# Exploring a minibinder for a Xanthomonas pseudopilin

The target is a GspH/FimT family pseudopilin from Xanthomonas.

Target sequence: MRSNASVTLCPSNDGATCANSGNWARWIVLRGTEVLRVSEVRPQLLVSVSSAISSANSRIVFRPDGLARDSTGARLLVGAVSICMATTRPPENQRMVAIAGGSRVAITRGTDPQCQTPADAPALM

Starting binder, the first template: DPSELAALRAFLREFLEEFKKYFREGGDDDDDDDDEKKREKYRKNYEEMIYLYDQYDLAIQLAMSLLRGRNEERAEAFEEAYEEAIAEAIKQ

Structure prediction before any mutation:
Amino acid sequence: MRSNASVTLCPSNDGATCANSGNWARWIVLRGTEVLRVSEVRPQLLVSVSSAISSANSRIVFRPDGLARDSTGARLLVGAVSICMATTRPPENQRMVAIAGGSRVAITRGTDPQCQTPADAPALM
Amino acid sequence: DPSELAALRAFLREFLEEFKKYFREGGDDDDDDDDEKKREKYRKNYEEMIYLYDQYDLAIQLAMSLLRGRNEERAEAFEEAYEEAIAEAIKQ
Repeated sequence: MRSNASVTLCPSNDGATCANSGNWARWIVLRGTEVLRVSEVRPQLLVSVSSAISSANSRIVFRPDGLARDSTGARLLVGAVSICMATTRPPENQRMVAIAGGSRVAITRGTDPQCQTPADAPALM
Repeated sequence: DPSELAALRAFLREFLEEFKKYFREGGDDDDDDDDEKKREKYRKNYEEMIYLYDQYDLAIQLAMSLLRGRNEERAEAFEEAYEEAIAEAIKQ
């Protein structure tokens, strides 16, 4: 069943509205203006978003048709969110949550000791 | 797409297997003479397990939220699967 309102994932400083910063230490889910979720990230986890998301004011917006679009509105969003810990223990220190064509969602594992910003279309291996 | 949800459920099973490993396989038998060294090893394994759990949980919560943006029913199905996986892990 599709929502009658847009659904937005974004960082937030107040738990109620989107921040424009790339600091996802607190992030929320909005349906229209209704807060569906507030999530706090533990300080040792580093959350970063790929450039397609940061260019869209650091948010992922699903229109009521269930599709997320890029900052121009002309293309479907292809982007990724990296969850990373700057450590070698465990050696797989990164999980990436990707959204790809058709707004398809995938989670992959990775290793990046430097916790760099992910590519928009990371290798989904 | 049923393959998307199946792949996400496979990730949940992987999470359970890694979590069970840390919970059951604390400490190797390499140097048991020193109680302080043994306590330090347990503390490091516990911290790694908490980090691993937090990484998986955050990834799962992000994926669930993205699915909700697409289709609420699919998100609810995944959320139920996650709650069942956690309940199973707690039972030991």

All structures and changes in binding described here are computed predictions, not measurements.

## 1. E4→D/L66→V

What if two binder side chains are shortened? E4, in helix 1, meets target R104 and hydrogen-bonds to the V105 backbone; L66, in helix 2, nestles against target L9, I60, F62 and V105.

The mutant underperforms the template in silico. No reliable complex emerges, so contacts cannot show which replacement is responsible.

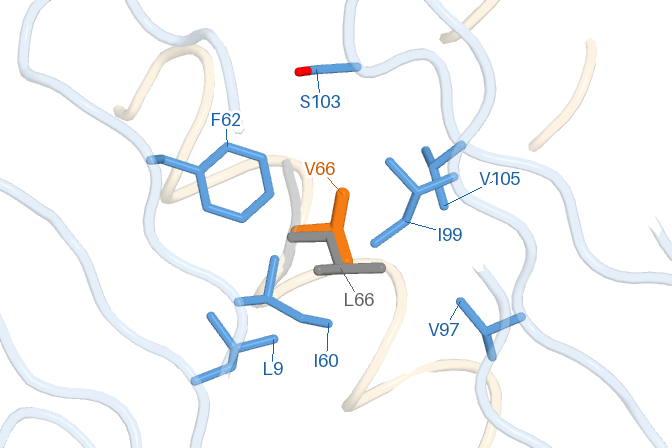
L66→V near target L9, I60, F62 and V105, with the old side chain gray, the new one orange and target residues blue. Throughout, dashed lines are the polar contacts of just the one model drawn; the description keeps to bonds found in a majority of the models.

## 2. E18→D

How does a shorter acid fare in helix 1, where E18 forms a salt bridge with target R109 but lies near target E92?

This replacement is predicted to strengthen binding and joins the template. D18 keeps the bridge without approaching E92, probably easing repulsion between negative charges.

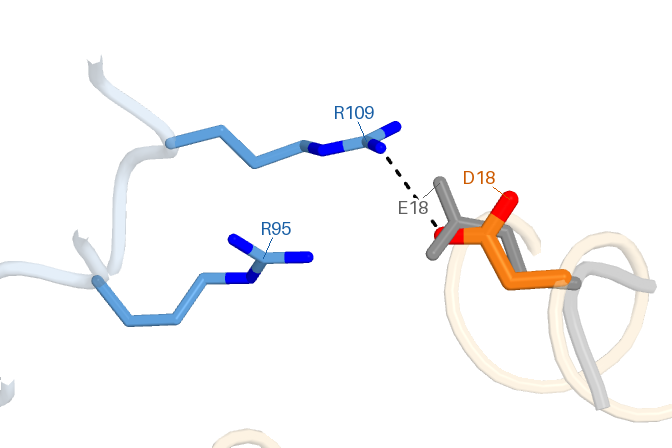
E18→D beside target R95 and R109.

## 3. E4→Y

Can tyrosine take over E4's contacts with target R104 and the V105 backbone?

Predicted binding weakens sharply, and the binder cannot be placed with confidence. A plausible inference is that glutamate's charge and reach suit this site.

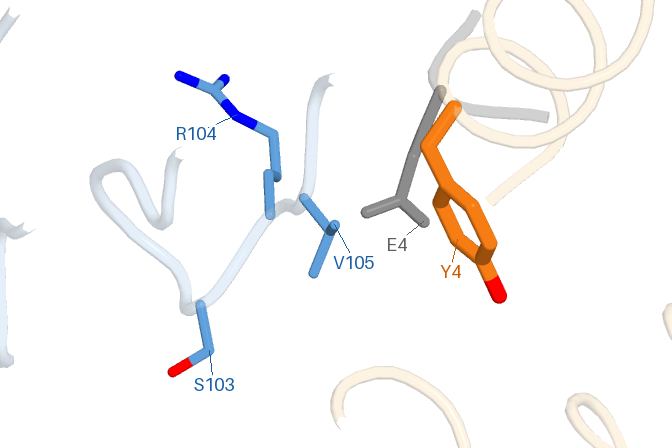
E4→Y beside target S103, R104 and V105.

## 4. Y56→H/L66→V/F78→L

What do three smaller residues do? Helix 2's Y56 leans on and hydrogen-bonds to target R95, L66 covers the hydrophobic patch around target F62, and helix 3's F78 makes no lasting contact.

Together they underperform badly in silico. Neither H56 nor L78 holds the target, and V66 loses target L9 and I60. Reduced packing is a likely cause, though no replacement is isolated.

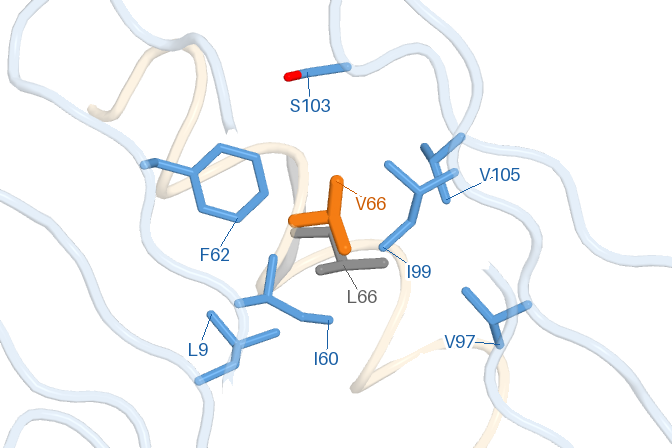
L66→V among target L9, I60, F62, I99 and V105.

## 5. Y51→N/Q55→M

What follows from these replacements in helix 2? Y51 rests on target Q44 and M85, while Q55 hydrogen-bonds to target R95 and the backbones of I83 and N93.

The mutant far outperforms the template in silico and takes its place. N51 retains target M85 and bonds to the R89 backbone; M55 settles against target I83, M85, P90 and N93. This largely nonpolar pocket may prefer methionine, but either replacement could drive the gain.

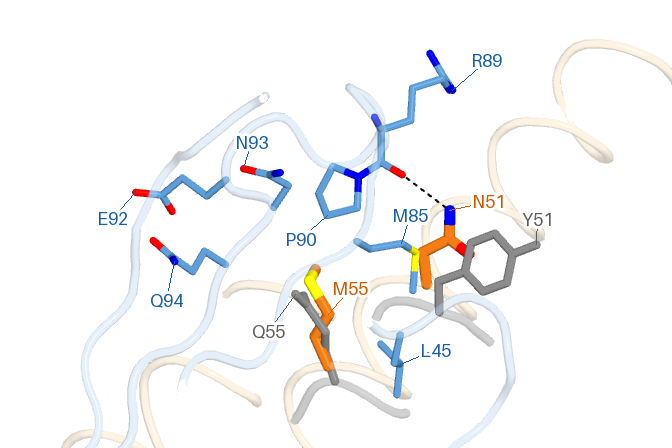
Y51→N/Q55→M near target M85, R89, P90 and N93.

## 6. E4→R/G69→K

How is added positive charge received? E4 engages target R104 and V105, and helix 2's G69 grazes target V7, F62 and G66.

The pair is predicted to weaken binding greatly. R4 has no stable partner, K69 only brushes target V7, and binder D1 and S3 lose target R104. Repulsion between R4 and that arginine may contribute.

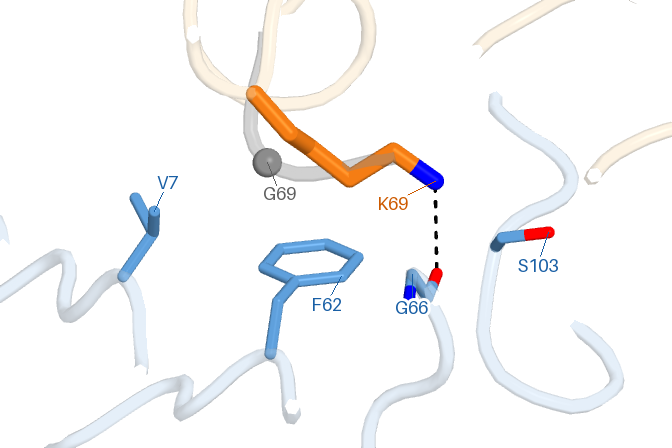
G69→K near target V7, F62, G66 and S103.

## 7. L52→I/E73→Q

Do conservative replacements matter where helix 2's L52 rests on target P90 and helix 3's E73 skims target M1?

In silico, the mutant underperforms. I52 still meets P90 and Q73 has no persistent contact, small differences that leave the result unexplained.

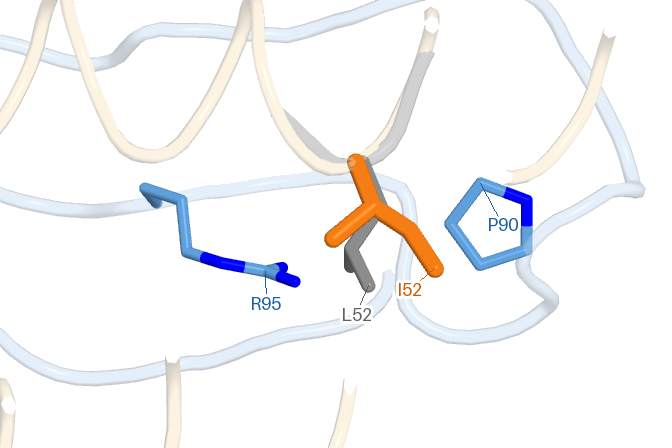
L52→I beside target P90 and R95.

## 8. D54→M/I60→P

What happens when helix 2 receives methionine and proline? Binder D54 touches target L45 and forms a salt bridge with R42; binder I60 just reaches target I107.

Modelled binding is much weaker. M54 lies against target R42, Q44 and M85 without the bridge. P60 still grazes I107, but proline lacks a backbone hydrogen-bond donor and may distort the helix.

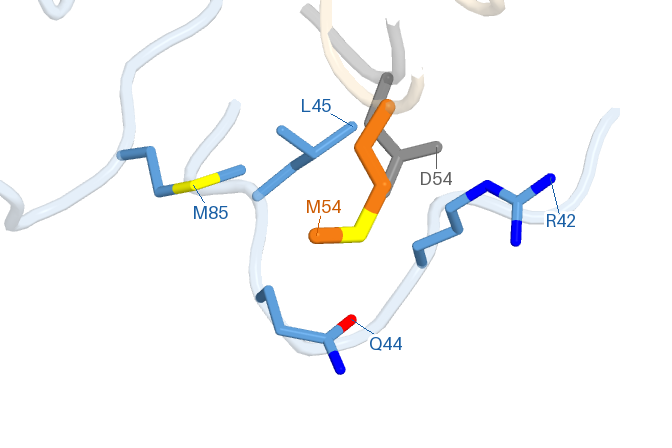
D54→M among target R42, Q44, L45 and M85.

## 9. S3→K/E72→Y

What comes of replacing helix 1's S3, hydrogen-bonded to target R104, and helix 3's E72, ion-paired with target R31?

The combination is predicted to weaken binding. K3 loses the contact, and Y72 offers R31 a hydrogen bond instead of a salt bridge. Both plausibly worsen the charge match with these arginines.

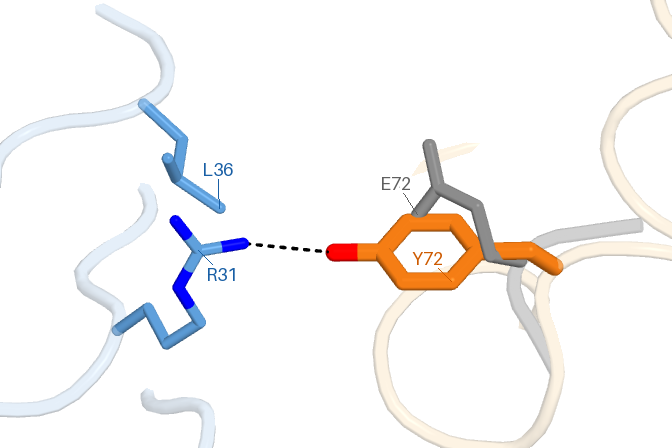
E72→Y beside target R31 and L36.

## 10. E14→D/R68→Y

How do a shorter acid and a tyrosine compare with helix 1's E14, which pairs with target R109, and helix 2's R68, which skims target R31 and L36?

Predicted binding is essentially unchanged, and the template stays. D14 preserves the salt bridge and Y68 only grazes target V7, so little of importance seems to change.

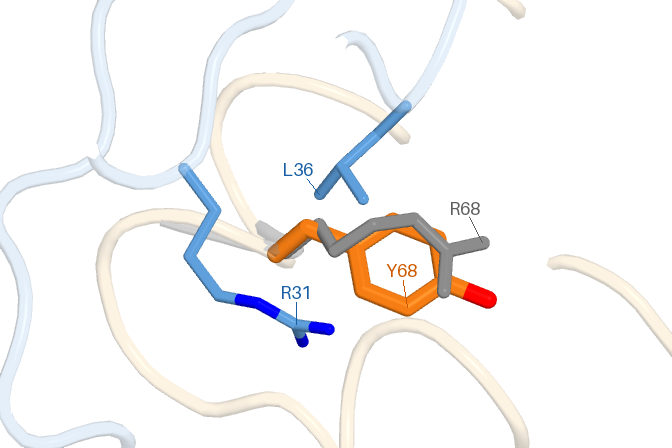
R68→Y near target R31 and L36.

## 11. E14→Y/M55→F/R68→Q

What about two rings and an amide? E14 pairs with target R109, M55 occupies the pocket by target I83 and M85, and R68 sits at the interface's edge.

The mutant underperforms by a wide margin in silico. Y14 touches R109 without a salt bridge, F55 spreads onto target L45, C84, Q94 and R95 but leaves P90, and Q68 meets target L36. Lost charge pairing or an oversized ring could outweigh the broader contact.

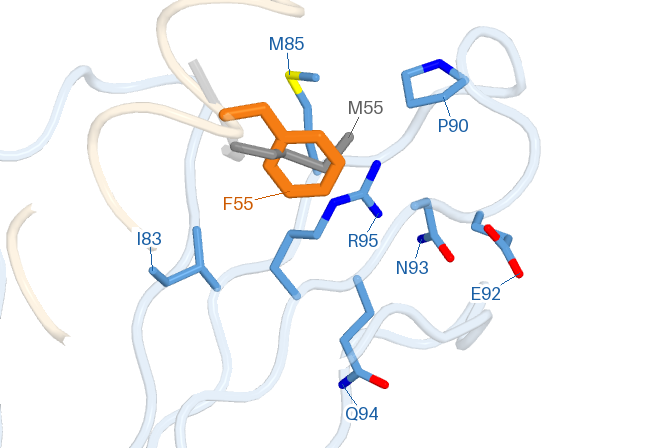
M55→F among target I83, M85, P90, N93 and R95.

## 12. F11→T/E14→W/L58→F

What if aromatic bulk is redistributed? Helix 1's F11 covers target R95, I107 and T108, E14 pairs with target R109, and helix 2's L58 contacts target W27, V41, L45 and I83.

Binding is predicted to weaken. T11 keeps only I107, W14 lies on T108 and R109, and F58 trades L45 for target V47 and V81. The lost bridge and thinner packing at position 11 are possible causes.

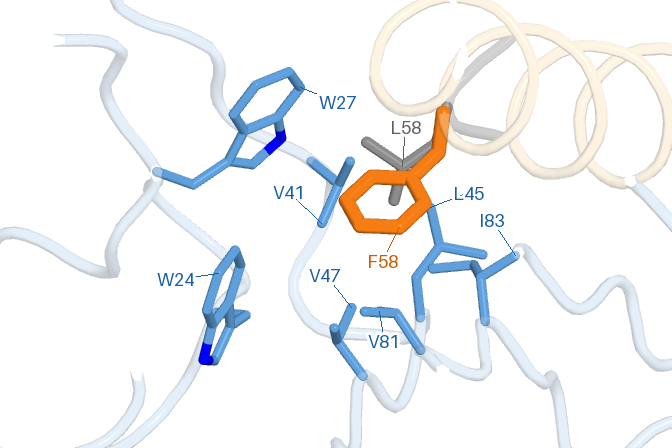
L58→F among target W27, V41, V47, V81 and I83.

## 13. K44→R

Does arginine differ from helix 2's K44, which lies against target R89?

The two perform about equally in silico, so lysine stays. R44 keeps the contact but puts like charges close together, apparently to no net benefit.

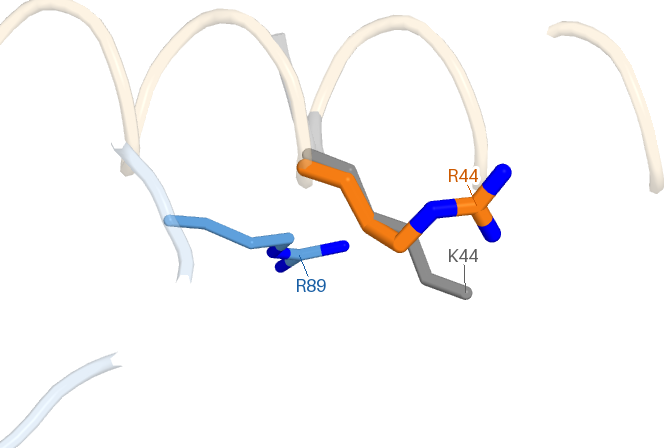
K44→R beside target R89.

## 14. Y56→W

Would a larger ring suit the spot where Y56 leans on target R95?

Tryptophan underperforms in silico. It also reaches target I107 and R109, but binder D1, S3 and E4 lose their polar links to target R104 and V105. Its bulk may nudge helix 1 aside.

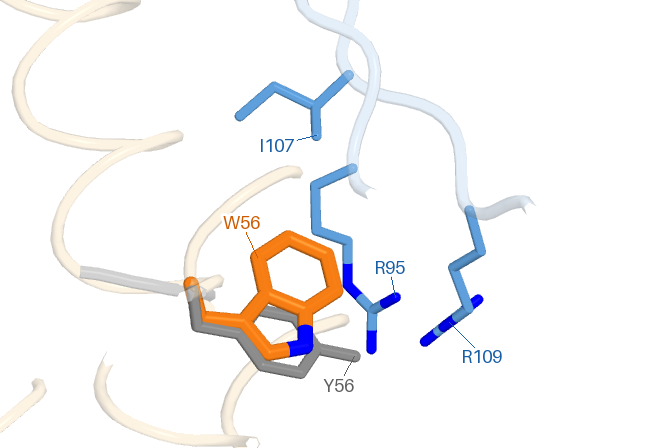
Y56→W beside target R95, I107 and R109.

## 15. Y22→R/M55→L/L58→E

What do two new charges and a leucine bring? Helix 1's Y22 brushes target P90, M55 fills the pocket by target M85, and L58 rests on target W27, V41, L45 and I83.

The mutant outperforms the template in silico, and all three replacements carry forward. R22 grazes target P91, and L55 adds target L45 and C84. E58 retains most of the packing while hydrogen-bonding to target W27 and forming a salt bridge with R42. Those polar partners may let an acid suit an otherwise greasy site, although credit cannot be divided.

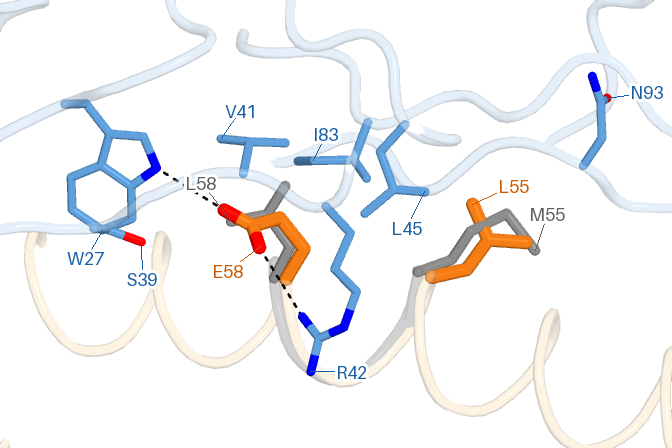
M55→L/L58→E among target W27, V41, R42, L45, I83 and N93.

## 16. K44→E/D54→M/L66→I

How does helix 2 respond to this trio? K44 now only skims target R89, D54 pairs with target R42, and L66 covers the patch around target F62.

Computed binding weakens. E44 rests on R89, M54 exchanges its salt bridge for wider packing, and I66 gains target I99 but loses L9 and I60. Both losses echo earlier mutants and may contribute.

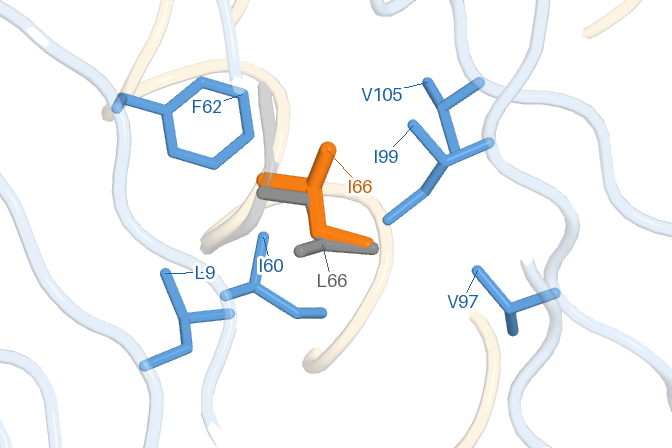
L66→I among target L9, I60, F62, I99 and V105.

## 17. L52→T/D54→M/M64→H

What results from replacing L52, against target P90, D54, paired with target R42, and M64, a helix 2 residue without a regular target partner?

This mutant underperforms in silico. T52 loosens from P90, and M54 again lacks the salt bridge. H64 hydrogen-bonds to target R37, but binder Q61 lets go of it, so the new bond probably compensates for little.

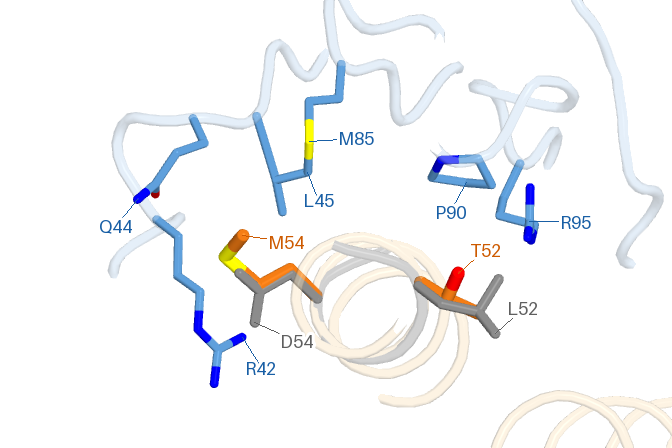
L52→T/D54→M near target R42, Q44, M85 and P90.

## What does this target want from a binder?

The best design comes from mutant 15. It carries E18→D/Y22→R/Y51→N/Q55→L/L58→E and far outperforms the starting binder in silico, with a confidently modelled interface.

Final sequence: DPSELAALRAFLREFLEDFKKRFREGGDDDDDDDDEKKREKYRKNYEEMINLYDLYDEAIQLAMSLLRGRNEERAEAFEEAYEEAIAEAIKQ

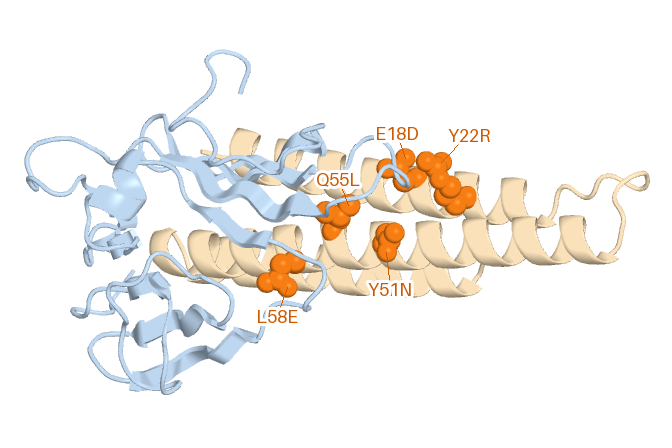
The final complex, with the target pale blue, the binder pale orange and side chains that differ from the start as orange spheres.

The predictions favor acids facing the target's arginines: binder E4 by R104, E14 and D18 by R109, E48 by R89, D54, D57 and E58 by R42, and E72 by R31. Length appears to matter, with glutamate favored at 4, aspartate at 18 and either tolerated at 14.

They also favor fitted hydrophobic packing: binder F11 on target I107, leucine or methionine at 55 against target I83 and M85, and L66 reaching target L9 and I60. Nearby, binder N51 bonds to the target backbone and Y56 rests on target R95.

The predictions disfavor tyrosine at binder position 4 and tryptophan at 56. On the less direct evidence of combined replacements, they also argue against positive charge near target R104, removing the binder's acids at 14, 54 or 72, phenylalanine at 55, β-branched residues at 66, and proline within helix 2.